# Redesigning a nanobody against a RidA family protein

The target, a bacterial RidA family protein: MSAKQGFSTADAPQPVGAFSQAVRAGDFIFVAGQGPIDPATGAVVGATIGEQTVKTLQNLATILSAAGASLDDVVKVTAHLADLDHFRAYDDAYRPFFAEPRPVRTTVGSGLIGILVEIDVIAYAPPAGT

The starting nanobody, numbered sequentially along its chain: QVQLQESGGGLVQPGGSLRLSCAASGSISSTDTVGWYRQAPGKQREPVAISFRDQPTYYAEPVKGRFTISRDNAQNKVYLQMNSLKPEDTAVYYCWLDQYYRDDDSWGQGTQVTVSS

Here is the predicted structure of the unmutated complex.
């Protein structure tokens, strides 16, 4: 039997395609790439990389909360920027969301449609009672 | 590491105003990011206003047009002017300073703002 378990919340953007919002496998939770999307309207929130980074990280936190975890449980971050010249501005908005020890991180330039930033995460969050 | 101390919180009626102040024990540079965050009971800490080095100031949607962040780098202070306060603004407000080139960031201890009649 598969130990893989799906999680979702209406309080974060719904998948627009054949993927899950989040999946737990054992002690780890994998969250699909999130953008700065308002889950109620589907609209992009914010015109700047700073605004979009804040909203994107809030969407990730919301999904993790639905799975019983938080950003404090994140061990790996993968960030995609539409423009790598935004790296410092993205990082300025990113830094207060993660306490020490901070997750490992990769940041790359990517073709993104209509958004400046997309982020996925892996959290280490053993289920309660283990 | 720079120490931050917030002041100016308190009890205020809906529609009222408060000005929060954050005193830093060290220098604030124009290249530093400064911000105000808040945490209501049972909620995650959220950004309210962020003054960045070289991009427009961030304001959370519920506070746009009502709150203004400012800083006085000569006096090592950061401010949050809060107007037209609502009960949903009730939270502990934290000052944050990121000294990027020193790879050093600090949080204040927080000041309580309570908006209630």
């Amino acid at each position: 039997m598969s130990a893989k378990q799906g999680f979702s919340t209406a309080d974060a953007p719904q998948p627009v395609g054949a993927f899950s919002q989040a999946v737990r496998a054992g002690d780890f939770i994998f969250v699909a790439g999130q953008g700065p999307i308002d889950p109620a309207t589907g609209a992009v929130v914010g015109a700047t990389i700073g605004e979009q980074t804040v909203k994107t990280l809030q969407n990730l936190a919301t999904i993790l909360s639905a799975a019983g975890a938080s950003l404090d449980d994140v061990v790996k971050v993968t960030a995609h920027l539409a423009d790598l010249d935004h790296f410092r501005a993205y990082d300025d908005a990113y830094r207060p969301f993660f306490a020490e020890p901070r997750p490992v991180r990769t940041t790359v330039g990517s073709g993104l449609i209509g958004i400046l930033v997309e982020i996925d995460v892996i959290a280490y969050a053993p289920p309660a009672g283990t | 590491q720079v120490q931050l101390q917030e002041s100016g919180g308190g009890l205020v009626q809906p529609g009222g105003s408060l000005r929060l102040s954050c005193a830093a024990s060290g220098s604030i540079s124009s290249t530093d990011t400064v911000g105000w965050y808040r945490q209501a009971p049972g909620k995650q800490r959220e950004p309210v206003a962020i003054s960045f080095r070289d991009q427009p100031t961030y304001y959370a949607e519920p506070v746009k047009g009502r709150f203004t962040i400012s800083r006085d780098n000569a006096q090592n202070k950061v401010y949050l002017q809060m107007n037209s306060l609502k009960p949903e603004d009730t939270a502990v407000y934290y000052c944050w300073l990121d000294q990027y080139y020193r790879d050093d960031d600090s949080w204040g201890q927080g000041t309580q703002v309570t908006v209630s009649s």

Every structure and outcome here is computed rather than measured, with each effect judged by comparing predicted interfaces.

## P56R, D98Y and Y100W

What do P56R, D98Y and Y100W do to the interaction with the target? They are predicted to loosen it greatly. In the starting nanobody, Pro56 in CDR2 rests on the target's Thr48. In CDR3, Asp98 forms a salt bridge with target Arg95, and Tyr100 lies against target Arg88 and Arg95. Three bulkier side chains may crowd this surface, but the variant has no reliable placement to confirm that.

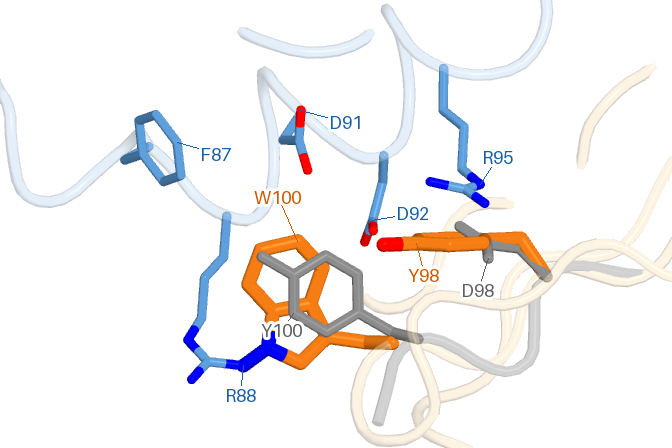
Y100W and D98Y near target Arg88, Asp92 and Arg95, with old side chains gray, new ones orange and target residues blue. The close-ups each come from a single predicted structure, whose polar contacts are dashed; the text counts only contacts that most of the models share.

## Y100S and D105G

Would Y100S and D105G make the binder better? Probably not; the prediction looks far worse. Serine cannot cover the target's arginines as the tyrosine ring does, and glycine removes the binder's Asp105 salt bridge to target Arg102. Either loss could explain why the complex becomes uncertain.

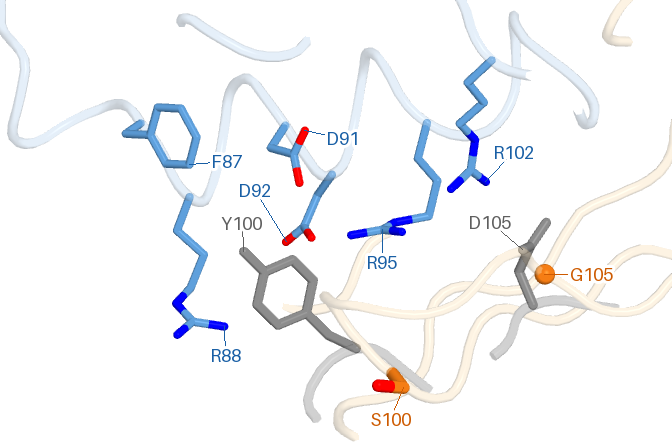
Y100S and D105G beside target Arg88, Arg95 and Arg102.

## Y58G and D104S

What verdict do Y58G and D104S earn? Unfavourable; predicted binding drops sharply. The binder's Tyr58, in CDR2, sits against target Glu51 and Val54, whereas its Asp104 only grazes target Arg95. Stripping away the ring seems the likelier cause, though no dependable arrangement emerges to inspect.

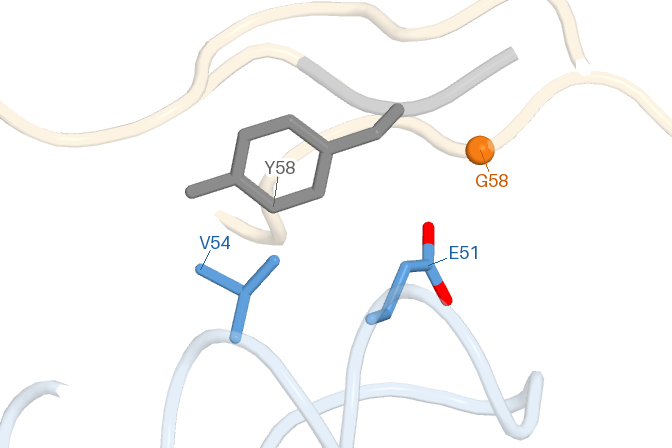
Y58G with target Glu51 and Val54.

## Y58F, Y101I and D103Q

In what direction, if any, do Y58F, Y101I and D103Q move binding? Downward, in the prediction. The binder's Phe58 keeps the contacts with target Glu51 and Val54, and Ile101 gives up only a glancing touch on target Arg88. The larger change is at binder position 103, where a salt bridge to target Arg95 fades to a faint contact. Losing that pairing with nothing in return may explain the decline.

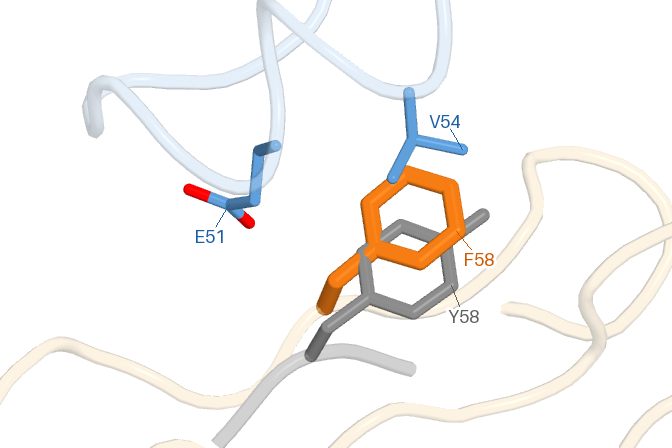
Y58F beside target Glu51 and Val54.

## F52L, Y100W and Y101T

What affinity change is expected from F52L, Y100W and Y101T? A large decrease. The binder's Phe52, in CDR2, lies over target Gly50, Asp92 and Ala93, where small helix residues let a flat ring come close. Branched leucine may fit less well, and tryptophan may be too broad for Tyr100's place in the binder. With no clear docking position, the causes remain open.

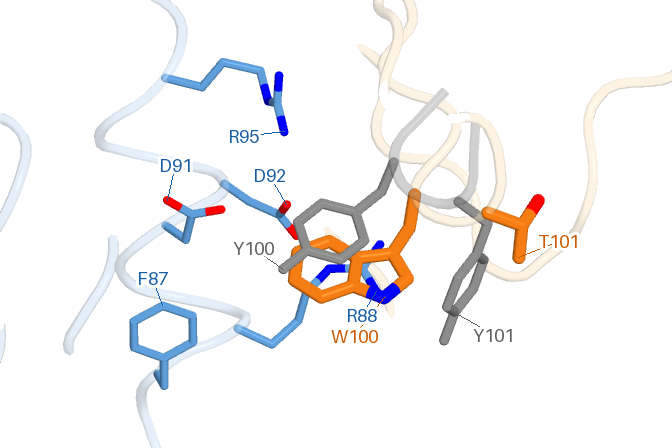
Y100W and Y101T near target Arg88, Asp92 and Arg95.

## Y58M and D98E

What do Y58M and D98E do to the interaction? The modelled interaction loosens severely. Methionine puts a flexible chain where a ring meets target Glu51 and Val54. Glutamate keeps the charge that pairs with target Arg95, but reaches farther and could still be repelled by target Asp92. The new contacts cannot be assigned reliably.

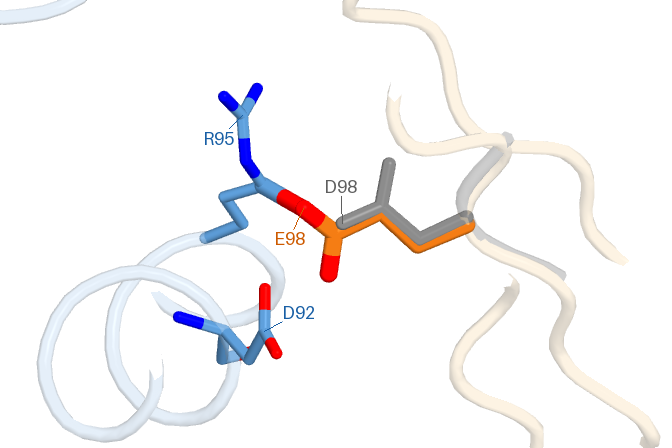
D98E with target Asp92 and Arg95.

## Y101W and D105E

Would Y101W and D105E improve the binder? Probably not; predicted binding looks much worse. The binder's Tyr101 only brushes target Arg88, and glutamate preserves the charge that Asp105 offers target Arg102. The old contacts do not readily explain so large a fall, and no trustworthy new ones are available.

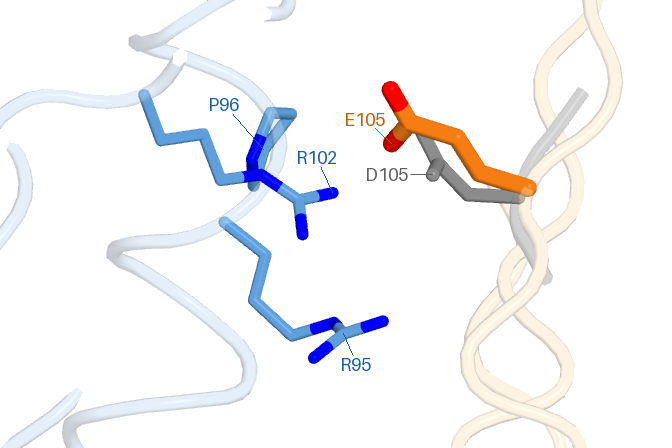
D105E near target Arg95, Pro96 and Arg102.

## T31I, D98P and D103N

What is the verdict on T31I, D98P and D103N? Favourable; predicted binding goes up. In CDR1, Ile31 loses the backbone hydrogen bond that threonine makes with target Arg88. Both replaced aspartates give up salt bridges to target Arg95. Instead, the binder's Pro98 nestles against target Asp92 and Arg95, while its Asn103 meets target Glu100 and makes a backbone hydrogen bond with target Arg102.

The nanobody also shifts. Its Thr33 gains a hydrogen bond to target Asp92, its Phe52 trades target Ala93 for Ala89, and its Arg53 stops leaning on target Arg88. Removing a negative charge beside target Asp92 plausibly helps, although no replacement can be credited alone. All three enter the working design, which until now has been the starting sequence.

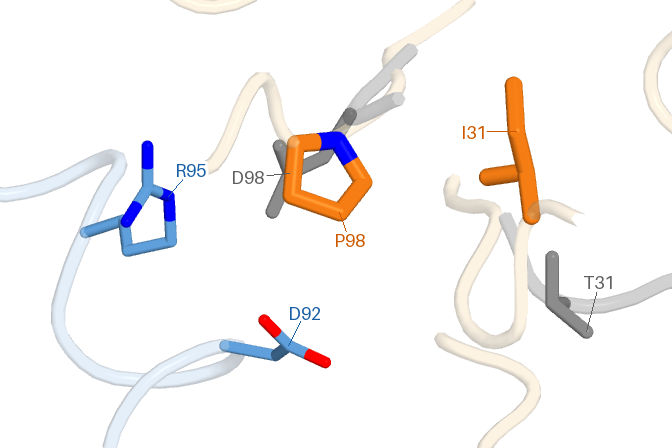
D98P and T31I with target Asp92 and Arg95.

## F52Y, Y58F and D104S

Which way, if any, do F52Y, Y58F and D104S move binding? Steeply downward, as modelled. The binder's Phe52 now sits against target Gly50, Ala89 and Asp92, where an added hydroxyl may lack room. Phe58 drops a hydroxyl from the binder, and Ser104 removes a negative charge near target Glu100. Despite that possible relief, the nanobody finds no convincing position.

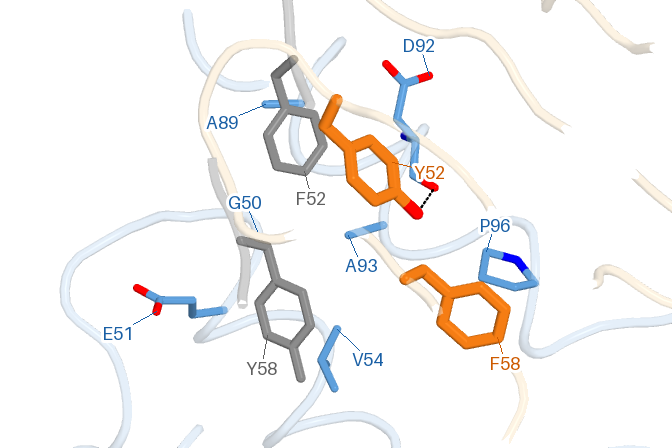
F52Y and Y58F among target Gly50, Glu51, Val54, Ala89 and Asp92.

## Q55Y, P98R and Y100D

What is the expected affinity change with Q55Y, P98R and Y100D? A steep decrease. The working design's Tyr100 hydrogen-bonds to target Asp92 while lying against the arginines, so aspartate would swap that bond for likely repulsion. Arginine at binder position 98 brings positive charge toward target Arg95, and tyrosine at 55 adds bulk by target Ile49 and Ala89. These are possible causes only, since the complex is poorly defined.

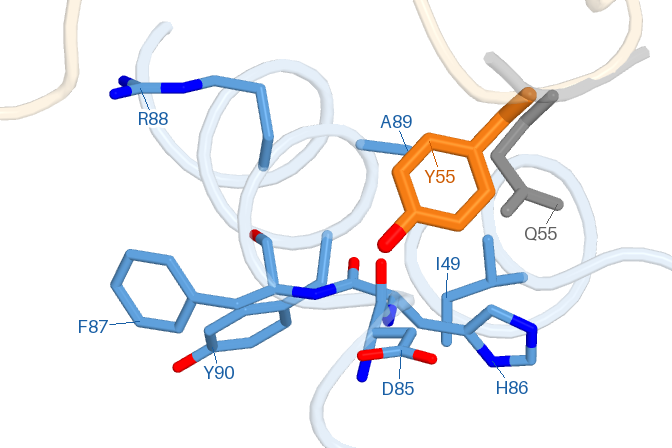
Q55Y, laid onto the earlier design's pose, near target Ile49, His86 and Ala89.

## P98L, Y100R and D105N

How do P98L, Y100R and D105N affect the interaction? They are predicted to loosen it drastically. The binder's Asp105 now bridges to both Arg95 and Arg102 of the target, which neutral asparagine cannot do. Y100R introduces a positive charge among target arginines, and P98L sacrifices proline's rigidity. Any of these might account for the lack of a settled fit.

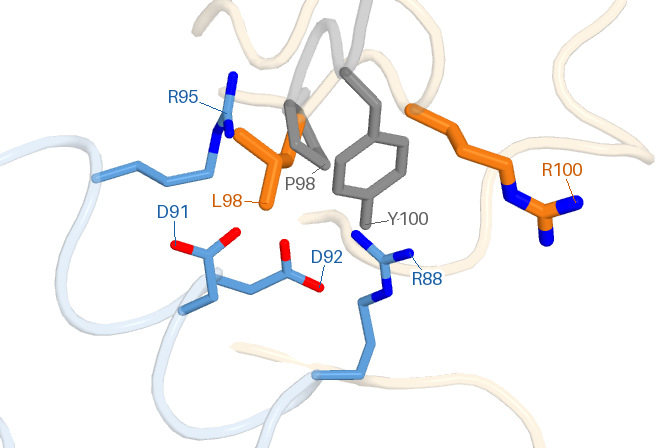
Y100R and P98L, overlaid on the earlier design's pose, with target Arg88, Asp92 and Arg95.

## Q55T and D105G

Would Q55T and D105G make a better binder? Probably not; it looks far worse in the prediction. Threonine may not reach target Ile49 and Ala89 as glutamine does, and glycine forfeits the salt bridges to target Arg95 and Arg102. No reliable complex results, as with the earlier variant containing D105G.

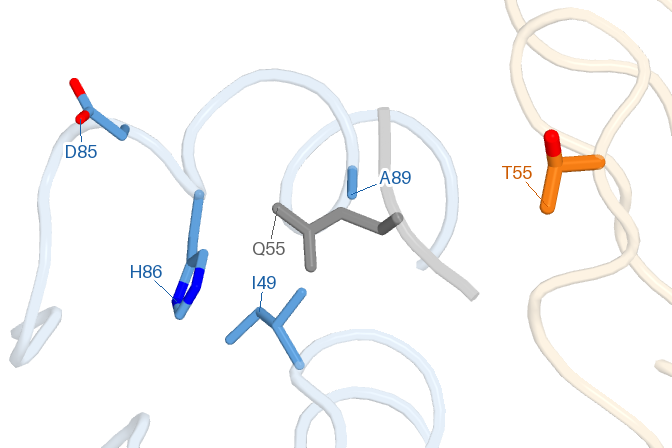
Q55T, placed on the earlier design's pose, beside target Ile49 and Ala89.

## Q55E and Q99N

What verdict do Q55E and Q99N receive? Favourable; computed binding rises. The binder's Glu55 still touches target Ile49 and Ala89, and its Asn99 keeps the backbone hydrogen bond with target Arg95. The differences appear elsewhere: binder Asn103 gains a hydrogen bond to target Arg95, and binder Asp104 no longer sits close to target Glu100. A subtle resettling of CDR3 may be responsible. Both replacements join the working design.

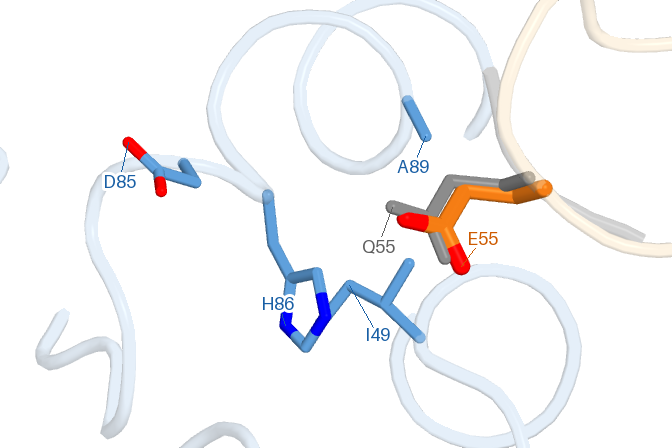
Q55E with target Ile49, His86 and Ala89.

## Y58F and Y100I

In what direction, if any, do Y58F and Y100I take binding? Far downward, by prediction. Isoleucine offers neither a ring for target Arg88 and Arg95 nor a hydroxyl for target Asp92. Since Y58F keeps its contacts in an earlier variant, Y100I is the stronger suspect, but this complex is too uncertain to tell.

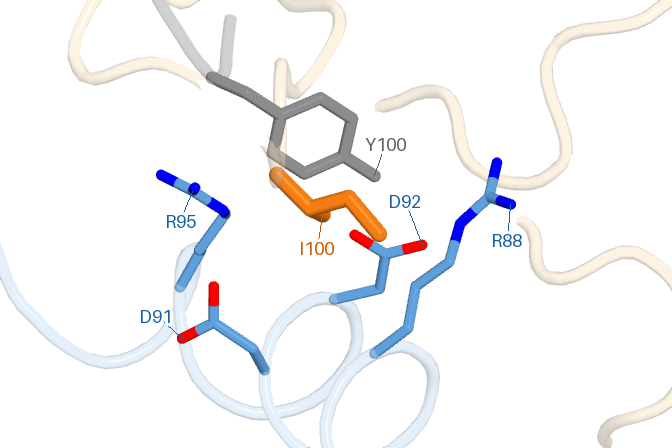
Y100I beside target Arg88, Asp92 and Arg95.

## T33E, E55D and Y100D

What change in affinity should we expect from T33E, E55D and Y100D? A large predicted decrease. The binder's Thr33 and Tyr100 both hydrogen-bond to target Asp92, so making them acidic probably surrounds it with like charges. Aspartate at binder position 55 also has less reach toward target Ile49 and Ala89. The nanobody cannot be placed with confidence.

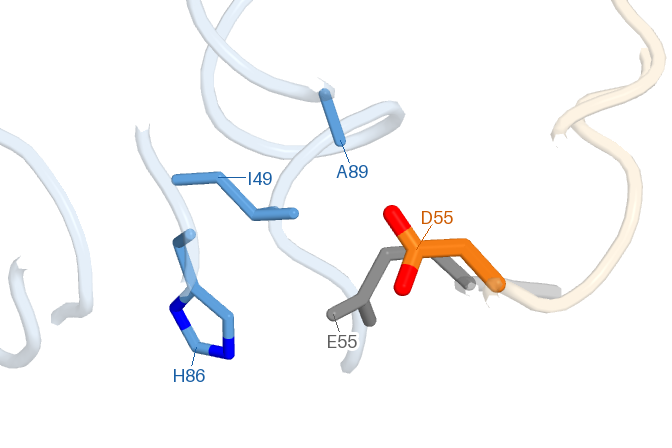
E55D, laid onto the earlier design's pose, near target Ile49, His86 and Ala89.

## What this target wants from a binder

The best design carries T31I, Q55E, D98P, Q99N and D103N, and is predicted to bind far better than the start.

Its sequence: QVQLQESGGGLVQPGGSLRLSCAASGSISSIDTVGWYRQAPGKQREPVAISFRDEPTYYAEPVKGRFTISRDNAQNKVYLQMNSLKPEDTAVYYCWLPNYYRNDDSWGQGTQVTVSS

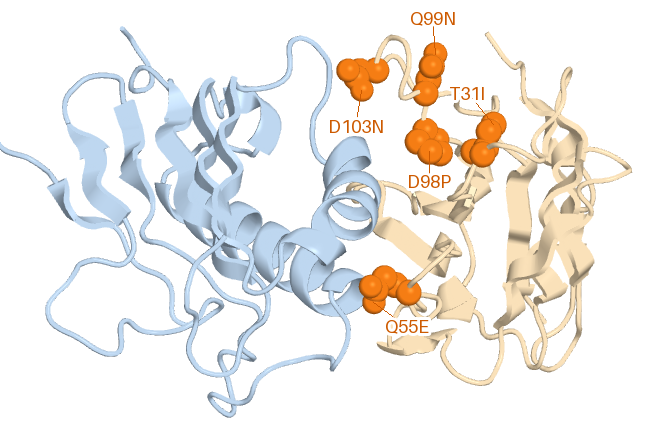
The final complex, with the target pale blue, the binder pale orange and side chains that differ from the start as orange spheres.

Around the target's Arg88, Asp92 and Arg95, the predictions favour a binder with tyrosine at 100, supplying both ring and hydroxyl, threonine at 33 and compact, uncharged proline at 98. Acidic binder residues suit the flanks, where Asp32 pairs with target Arg88, and Asp105 with target Arg95 and Arg102. The binder's Asn99 and Asn103 add hydrogen bonds.

Near target Gly50 and Val54, the predictions favour keeping the binder's Phe52 and Tyr58. Its Tyr37, Trp96 and Trp107 gather around target Pro96, and its Lys64 pairs with target Glu51, though no variant tests these four.

The predictions disfavour acids facing target Asp92, positive charges among the target's arginines, and even conservative changes at binder positions 52, 58, 100 and 105. Because every variant combines replacements, these preferences are inferred from patterns rather than established one position at a time.